Scientist: The surface this binder covers is a mostly helical face of a four-helix bundle protein from Bacillaceae, with aromatic and aliphatic side chains set among polar and charged ones.

The target sequence is: MTKVENFRSFNLYNRSTDLTMTVRQATNIYKANLTEQEISILNKNAVIIPKKIAAAISQVNMKERFKKLNEAKSTLIQLEMIMLELKKRKKIDEQSWREVDDYLMEVMKLLNGYFSWISRRKPKSK

The starting binder, a 63-residue minibinder, is: MSDKEIIEIIAEGLREFVKAELSPEVAKKADKLLKEFVENVDDLEEFRKGFHEIFAKFMELFS

Here is the predicted structure of the unmutated complex.
Amino acid sequence: MTKVENFRSFNLYNRSTDLTMTVRQATNIYKANLTEQEISILNKNAVIIPKKIAAAISQVNMKERFKKLNEAKSTLIQLEMIMLELKKRKKIDEQSWREVDDYLMEVMKLLNGYFSWISRRKPKSK
Amino acid sequence: MSDKEIIEIIAEGLREFVKAELSPEVAKKADKLLKEFVENVDDLEEFRKGFHEIFAKFMELFS
């Protein structure tokens, strides 16, 4: 594993954990406005993202690595859709929504950058 | 889901990452540091601060 790959994957993982913790803090702040189901779905989706990224990075098989990274991307999209709906229904304020959305966008950018970077490399043993 | 459960999940992910990327000897020391940190923190905000410091230290090991 190269120093560049380690740095990229480590940075991606670190930012995804920031997203998880920011979502959790938002659900704590707005718990009175959120149902138990909304809190559970938000925290579960937020936790799945770093779990899938960590599992993907340790995969030797590139097909399985891409699969897990795509699952993380799908979860990011789902989490953003949920957060947008909560903002539209005024269950969280604009500032809290933006703080979470900024992390969502940063993690998505890093994930897409990681995809681009690994796709330019020659395939390893699958 | 509690704050401690979230902390344990995040720490486990980092432990797996460290085991995959570092030599066995260095990985053992890093794993012990992470376990001791997680054992002594229950607050998510405190974890977040300490986690960033540990993460930065581990990034130096990859350099």

How do they fit together?

Colleague: The binder lays its first and third helices across that face, meeting target residues that include Phe10, Tyr13, Asp18, Met21 and Arg24. All structures and changes in binding here are computed, and none is confirmed by measurement. Each mutant is compared with the parent, the best design up to that point.

Scientist: What does L44N do, in the binder's third helix?

Colleague: Predicted binding is greatly reduced. Leu44 rests against the target's Met21 and Arg24, and with asparagine the complex cannot be modelled reliably. A short polar amide is probably a poor cover for methionine and the hydrocarbon stem of arginine. Leucine stays.

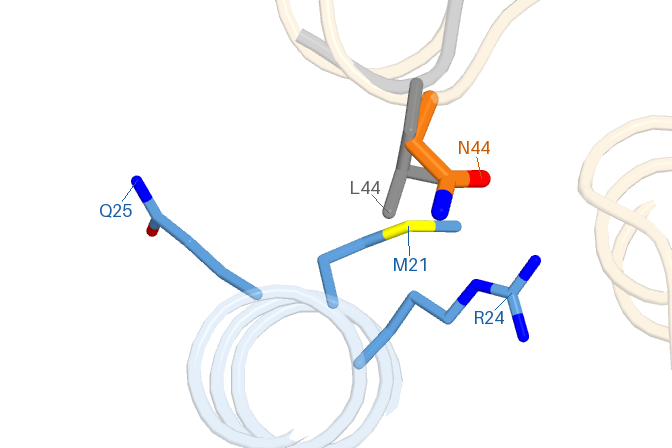
L44N is shown by the target's Met21, Arg24 and Gln25, with the old side chain gray, the new one orange and target residues blue. Each close-up shows one of several predicted models, with close polar atoms joined by dashes; the text follows the consensus of the predictions, so the two can differ.

Scientist: And L14E, in the first helix?

Colleague: That mutant is a poorer predicted binder. Leu14 touches the target's Phe10, whereas glutamate gives that up and shows a backbone hydrogen bond to Tyr13. The binder's Phe17 also reaches Tyr13, but these gains apparently do not repay putting a charge beside an aromatic ring. The parent is kept.

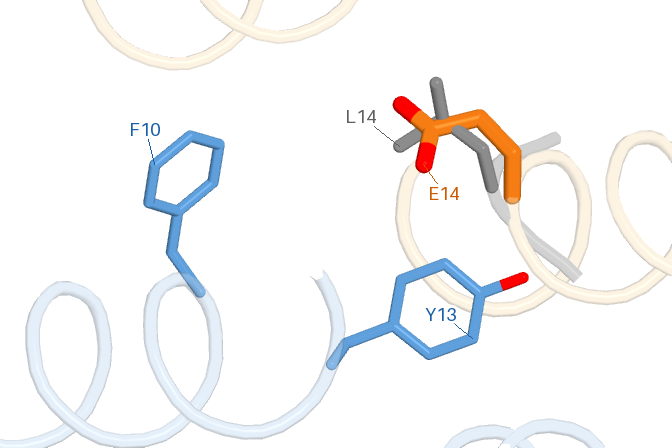
L14E is shown with the target's Phe10 and Tyr13.

Scientist: What about F17E, a turn further along?

Colleague: It is predicted to bind far worse. Phe17 sits among the target's Ser9, Phe10 and Ile57, and the mutant has no dependable placement. Glutamate would presumably shed water in this largely nonpolar spot without a compensating charge, so phenylalanine remains.

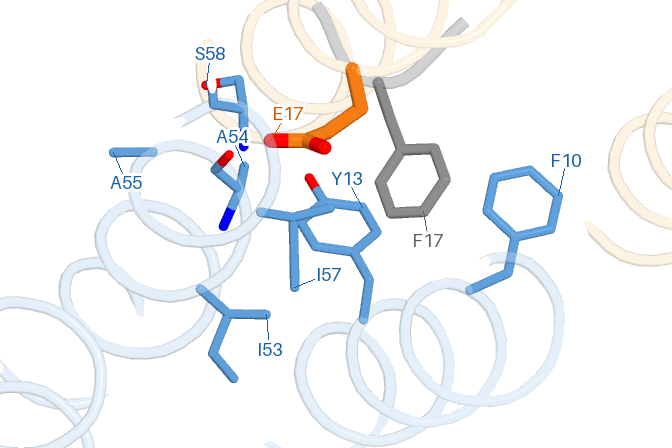
F17E, laid onto the parent's pose, is shown near the target's Phe10, Tyr13, Ala54 and Ile57.

Scientist: How does I10T fare, also in the first helix?

Colleague: Predicted binding is much weaker. Ile10 nestles against the target's Thr17, Thr20 and Met21, with a backbone hydrogen bond to Tyr13. The mutant's position is uncertain, but threonine is smaller and more polar, so it likely fills that space poorly. It is not carried forward.

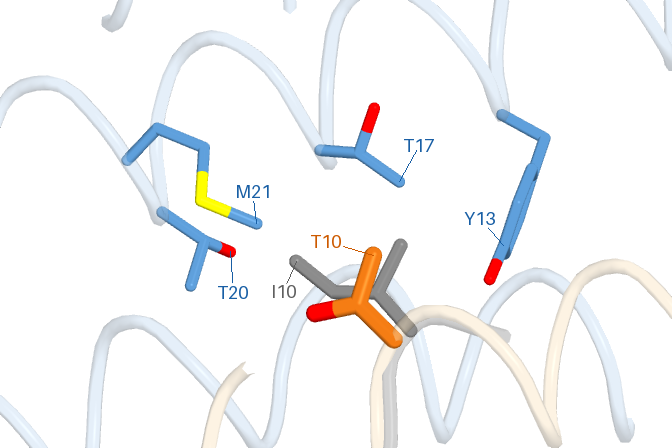
I10T is shown with the target's Tyr13, Thr17, Thr20 and Met21.

Scientist: What happens with G13S, in the middle of that helix?

Colleague: Predicted binding is improved. Gly13 only grazes the target's Tyr13 and Ala54, while serine hydrogen-bonds to Tyr13 and touches both it and Lys51. The binder's Leu14 and Phe17 also meet Tyr13, and Ile6 reaches Asn43. A small hydroxyl side chain seems to use space that glycine leaves empty. This mutant becomes the parent.

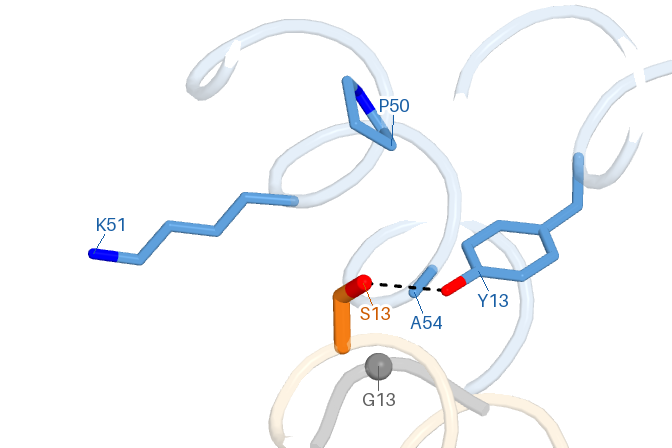
G13S is shown with the target's Tyr13, Pro50, Lys51 and Ala54.

Scientist: And F47V, in the third helix?

Colleague: The substitution is computed to be strongly unfavorable. Phe47 lies against the target's Met21, a common pairing of aromatic ring and sulfur. No trustworthy complex emerges with valine, which may be too short to reach and may also weaken the binder's own core. Phe47 is retained.

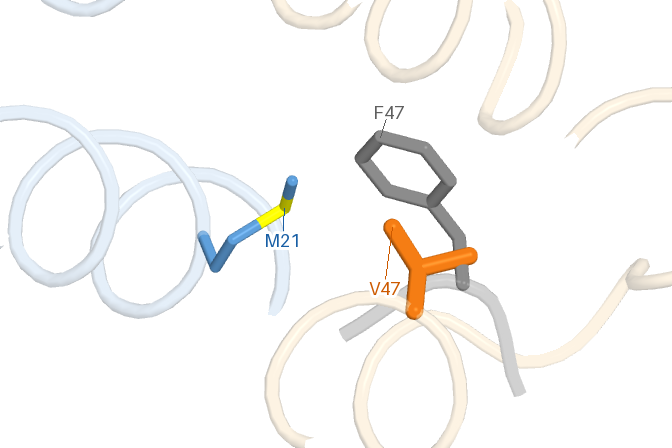
F47V is shown with the target's Met21.

Scientist: What does F55R do, further along that helix?

Colleague: Predicted binding is much stronger. Phe55 touches the target's Phe10, Tyr13 and Asn14. Arginine stays against Asn14, hydrogen-bonds to its backbone and to Thr17, and forms a salt bridge with Asp18. This polar patch appears to suit a long, positive hydrogen-bond donor, despite the like charge of the target's Arg15 nearby.

Scientist: Does the rest of the interface adjust?

Colleague: Yes. The binder's Arg48 loses its salt bridge to Asp18, His52 loses its hydrogen bond there, and Ile10 leaves Met21. Meanwhile Leu14 gains contact with Phe10, Phe17 with Ala54, and Phe51 with Met21. The parent now carries G13S and F55R.

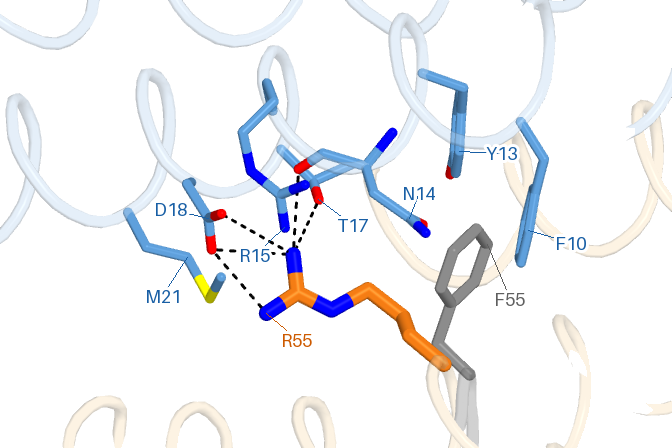
F55R is shown with the target's Asn14, Arg15, Thr17 and Asp18.

Scientist: What about L44M?

Colleague: Predicted binding is essentially unchanged. In this parent Leu44 touches the target's Arg24 and Gln25, and methionine extends that to Met21. The binder's Met1 reaches Lys44, but Arg48 loses its hydrogen bond to the Asp18 backbone. Another nonpolar side chain evidently serves about as well, and the parent stands.

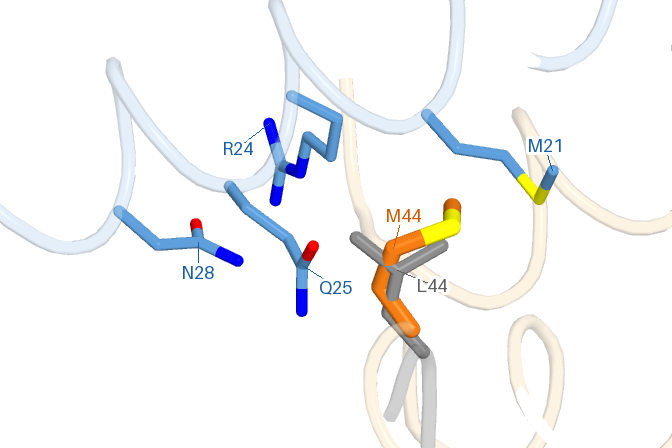
L44M is shown with the target's Met21, Arg24, Gln25 and Asn28.

Scientist: And R48I, a turn away?

Colleague: This is a far poorer predicted binder. Arg48 hydrogen-bonds to the target's Thr22, Gln25 and Asp18 backbone while lying along Met21. Isoleucine touches Met21 and Gln25 but cannot make those bonds, which is the likely cost. The first helix also trades contacts, gaining Pro50, Ile57 and Ser58 while losing hydrogen bonds to Arg24 and Asn28. Arginine stays.

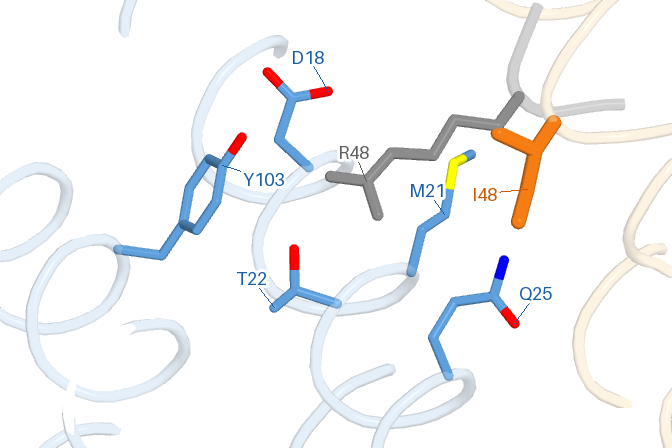
R48I is shown with the target's Asp18, Met21, Thr22 and Gln25.

Scientist: How do S13A and L14V fare together?

Colleague: The pair is predicted to bind much worse. Alanine lacks serine's hydrogen bond to the target's Tyr13 and its contact with Lys51. Valine still touches Tyr13 but loses Phe10 and the backbone hydrogen bond, and the binder's Phe17 withdraws from Tyr13 and Ala54. The fit around Tyr13 seems to loosen, though the blame cannot be divided. Neither is kept.

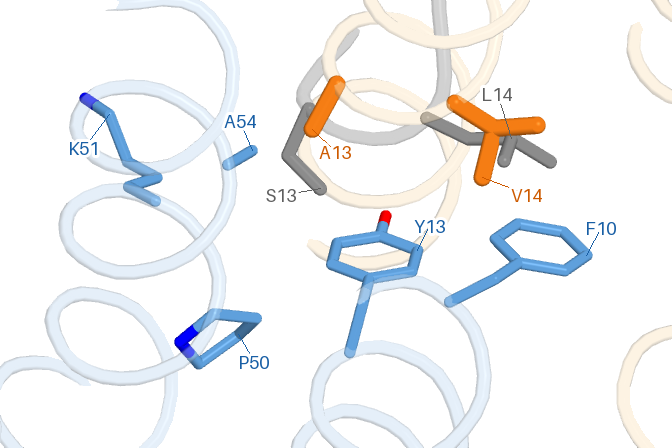
S13A and L14V are shown with the target's Phe10, Tyr13 and Lys51.

Scientist: What does E21Q do, at the end of the first helix?

Colleague: It leaves predicted binding about the same. Glutamate and glutamine both touch the target's Met1 and Ile57, so the charge itself seems to matter little. The parent keeps Glu21.

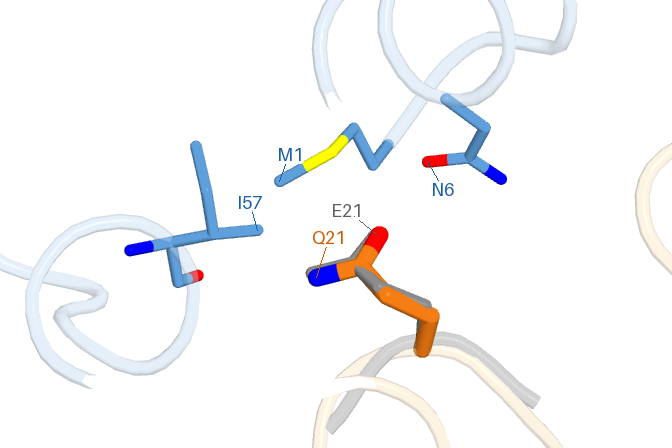
E21Q is shown with the target's Met1, Asn6 and Ile57.

Scientist: What about F47Y with R55F?

Colleague: Together they are computed to be highly unfavorable. The parent's Phe47 meets the target's Met21, and its Arg55 bonds to Asn14, Thr17 and Asp18, but the mutant cannot be placed with any certainty. Undoing F55R plausibly hurts, although this pair cannot show what tyrosine contributes. Both are dropped.

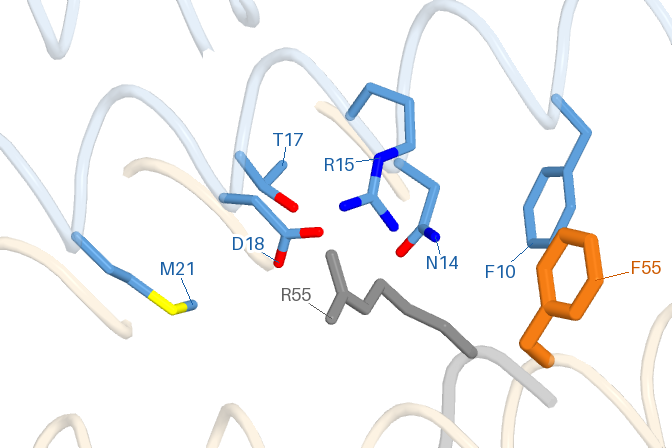
R55F is shown with the target's Asn14, Thr17 and Asp18.

Scientist: And E21L with L44I?

Colleague: That mutant is a better predicted binder. Leu21 keeps glutamate's contacts with the target's Met1 and Ile57 and adds Asn6. Ile44 stays on Arg24 but leaves Gln25, and the binder's Arg48 regains its salt bridge to Asp18. Leucine may suit its mostly nonpolar neighbors, but neither substitution can be credited alone. Both join the parent.

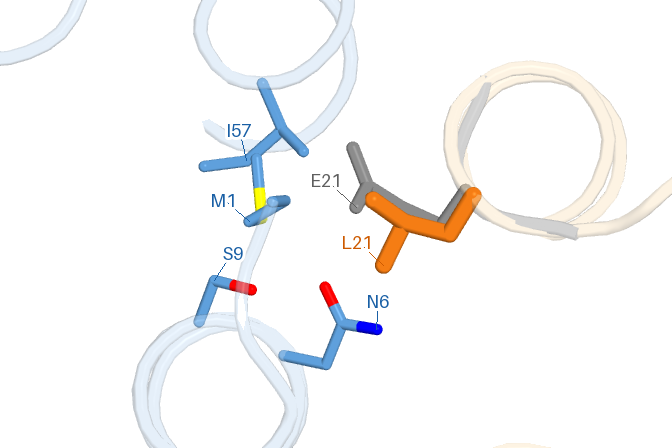
E21L is shown with the target's Met1, Asn6, Ser9 and Ile57.

Scientist: What happens with S2T and I9E, near the binder's amino terminus?

Colleague: Predicted binding hardly moves. Serine and threonine at position 2 both just brush the target's Arg24. Ile9 touches Val47 and Lys51, while glutamate keeps Val47 and forms a salt bridge with Lys51. The binder's Met1 also reaches Asn43. The parent is not replaced.

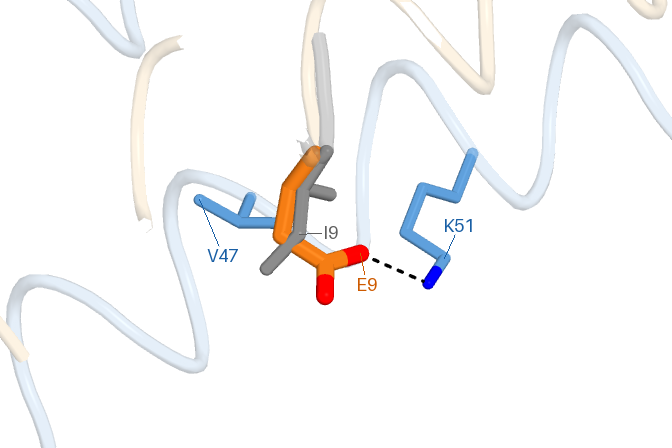
I9E is shown with the target's Val47 and Lys51.

Scientist: And S2T alone?

Colleague: Predicted binding is again unchanged. This loop residue only skims the target's Arg24 either way, so an extra methyl group probably has little to act on. Serine remains.

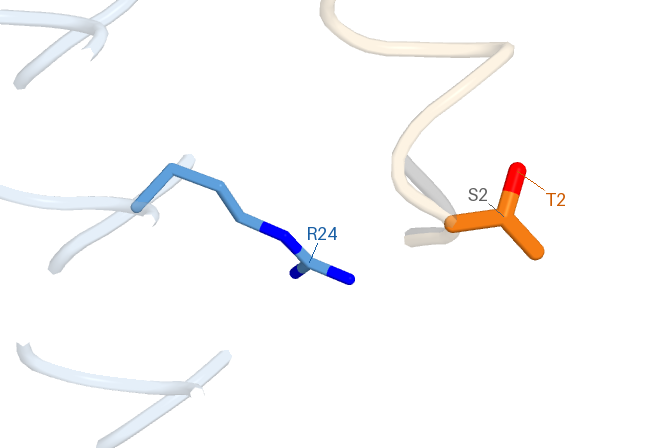
S2T is shown with the target's Arg24.

Scientist: And I9E alone?

Colleague: It is computed to be neutral. The salt bridge to the target's Lys51 forms again, contact with Val47 persists, and the binder's Ile44 touches Gln25. Water competes for exposed charges, so the ion pair may only offset the nonpolar contact it replaces. Ile9 stays.

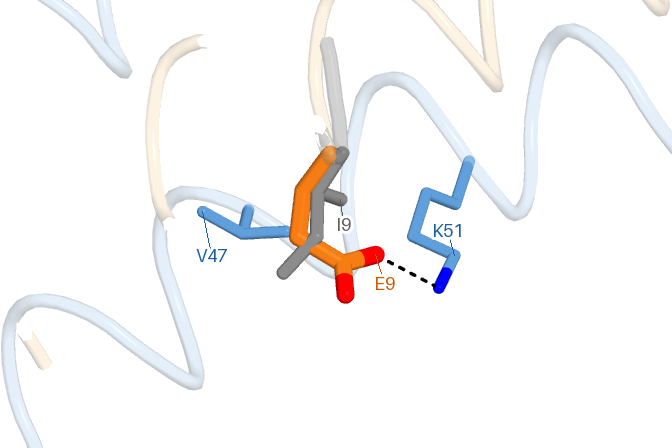
I9E is shown with the target's Val47 and Lys51.

Scientist: What about M59E and S63N, at the carboxyl end?

Colleague: That mutant is predicted to bind about as well as the parent. Glu59 touches the target's Phe7 and Phe10, as methionine does. Ser63 hardly reaches Lys3 and Phe7, whereas asparagine rests on Phe7, and the binder's Glu45 gains a hydrogen bond to Gln25. Perhaps this edge is exposed enough for glutamate's charge to stay in water. Neither is adopted.

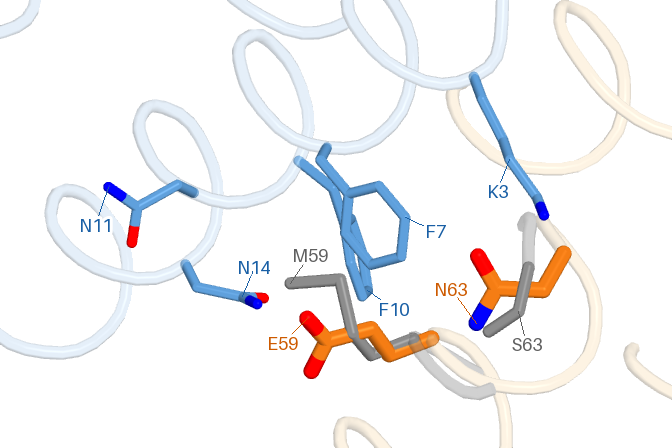
M59E and S63N are shown with the target's Lys3, Phe7 and Phe10.

Scientist: How does F47Y fare by itself?

Colleague: Predicted binding is sharply reduced, even with Arg55 present. Tyrosine still touches the target's Met21, and the binder's Ile44 and Arg55 gain contacts. However, Leu14 loses Phe10, Phe51 loses Thr17, and Arg48 loses its salt bridge to Asp18. The hydroxyl may disturb how the helices sit. Given the valine result, this position seems to need a large, wholly nonpolar side chain, and it keeps phenylalanine.

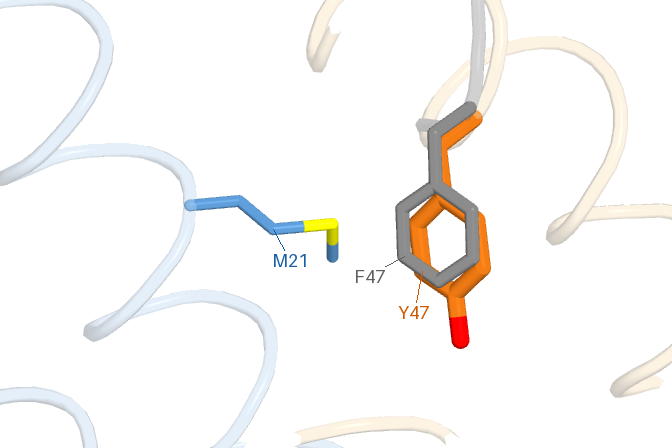
F47Y is shown with the target's Met21.

Scientist: And I44E?

Colleague: It is predicted to bind far worse. Ile44 leans on the target's Arg24, and glutamate adds a salt bridge there and a hydrogen bond to Asn28. Yet the binder's Met1 loses its backbone hydrogen bond to Arg24, Asp3 loses its bond to Asn28, and Ile9 leaves Lys51. Glutamate may be competing with the amino terminus for partners. With asparagine also unfavorable and methionine tolerated, the position appears to prefer nonpolar residues, so isoleucine stays.

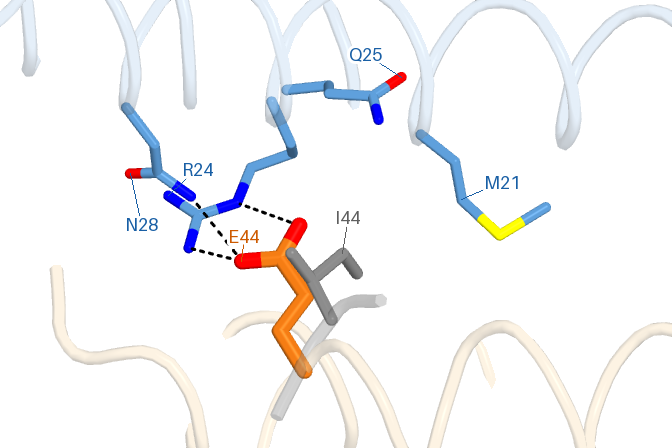
I44E is shown with the target's Met21, Arg24, Gln25 and Asn28.

Scientist: Which design is best overall?

Colleague: The one carrying G13S, E21L, L44I and F55R. It is predicted to bind far better than the starting design, and its interface is modelled with confidence.

Its sequence is: MSDKEIIEIIAESLREFVKALLSPEVAKKADKLLKEFVENVDDIEEFRKGFHEIRAKFMELFS

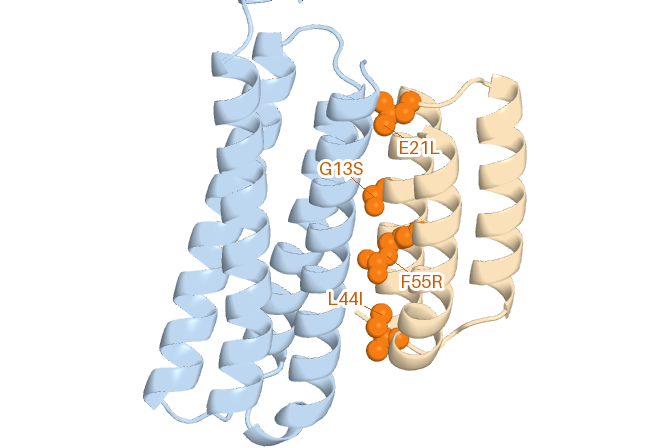
The final complex is shown with the target pale blue, the binder pale orange and the side chains that differ from the start as orange spheres.

Scientist: So what does this target want from a binder?

Colleague: The predictions favor nonpolar side chains at binder positions 10, 14, 17, 44 and 47: isoleucine by the target's Thr17 and Thr20, leucine and phenylalanine around Phe10 and Tyr13, an aliphatic residue on Arg24, and phenylalanine on Met21. They also favor serine at 13 to bond with Tyr13, and arginines at 48 and 55 for the polar patch around Asp18. Leu21 is favored in combination with Ile44, while positions 2, 9, 59 and 63 tolerate the substitutions tried.

They argue against shrinking the main nonpolar side chains, making them polar, or removing either arginine. A new salt bridge is not enough by itself: its predicted worth seems to depend on the contacts it displaces.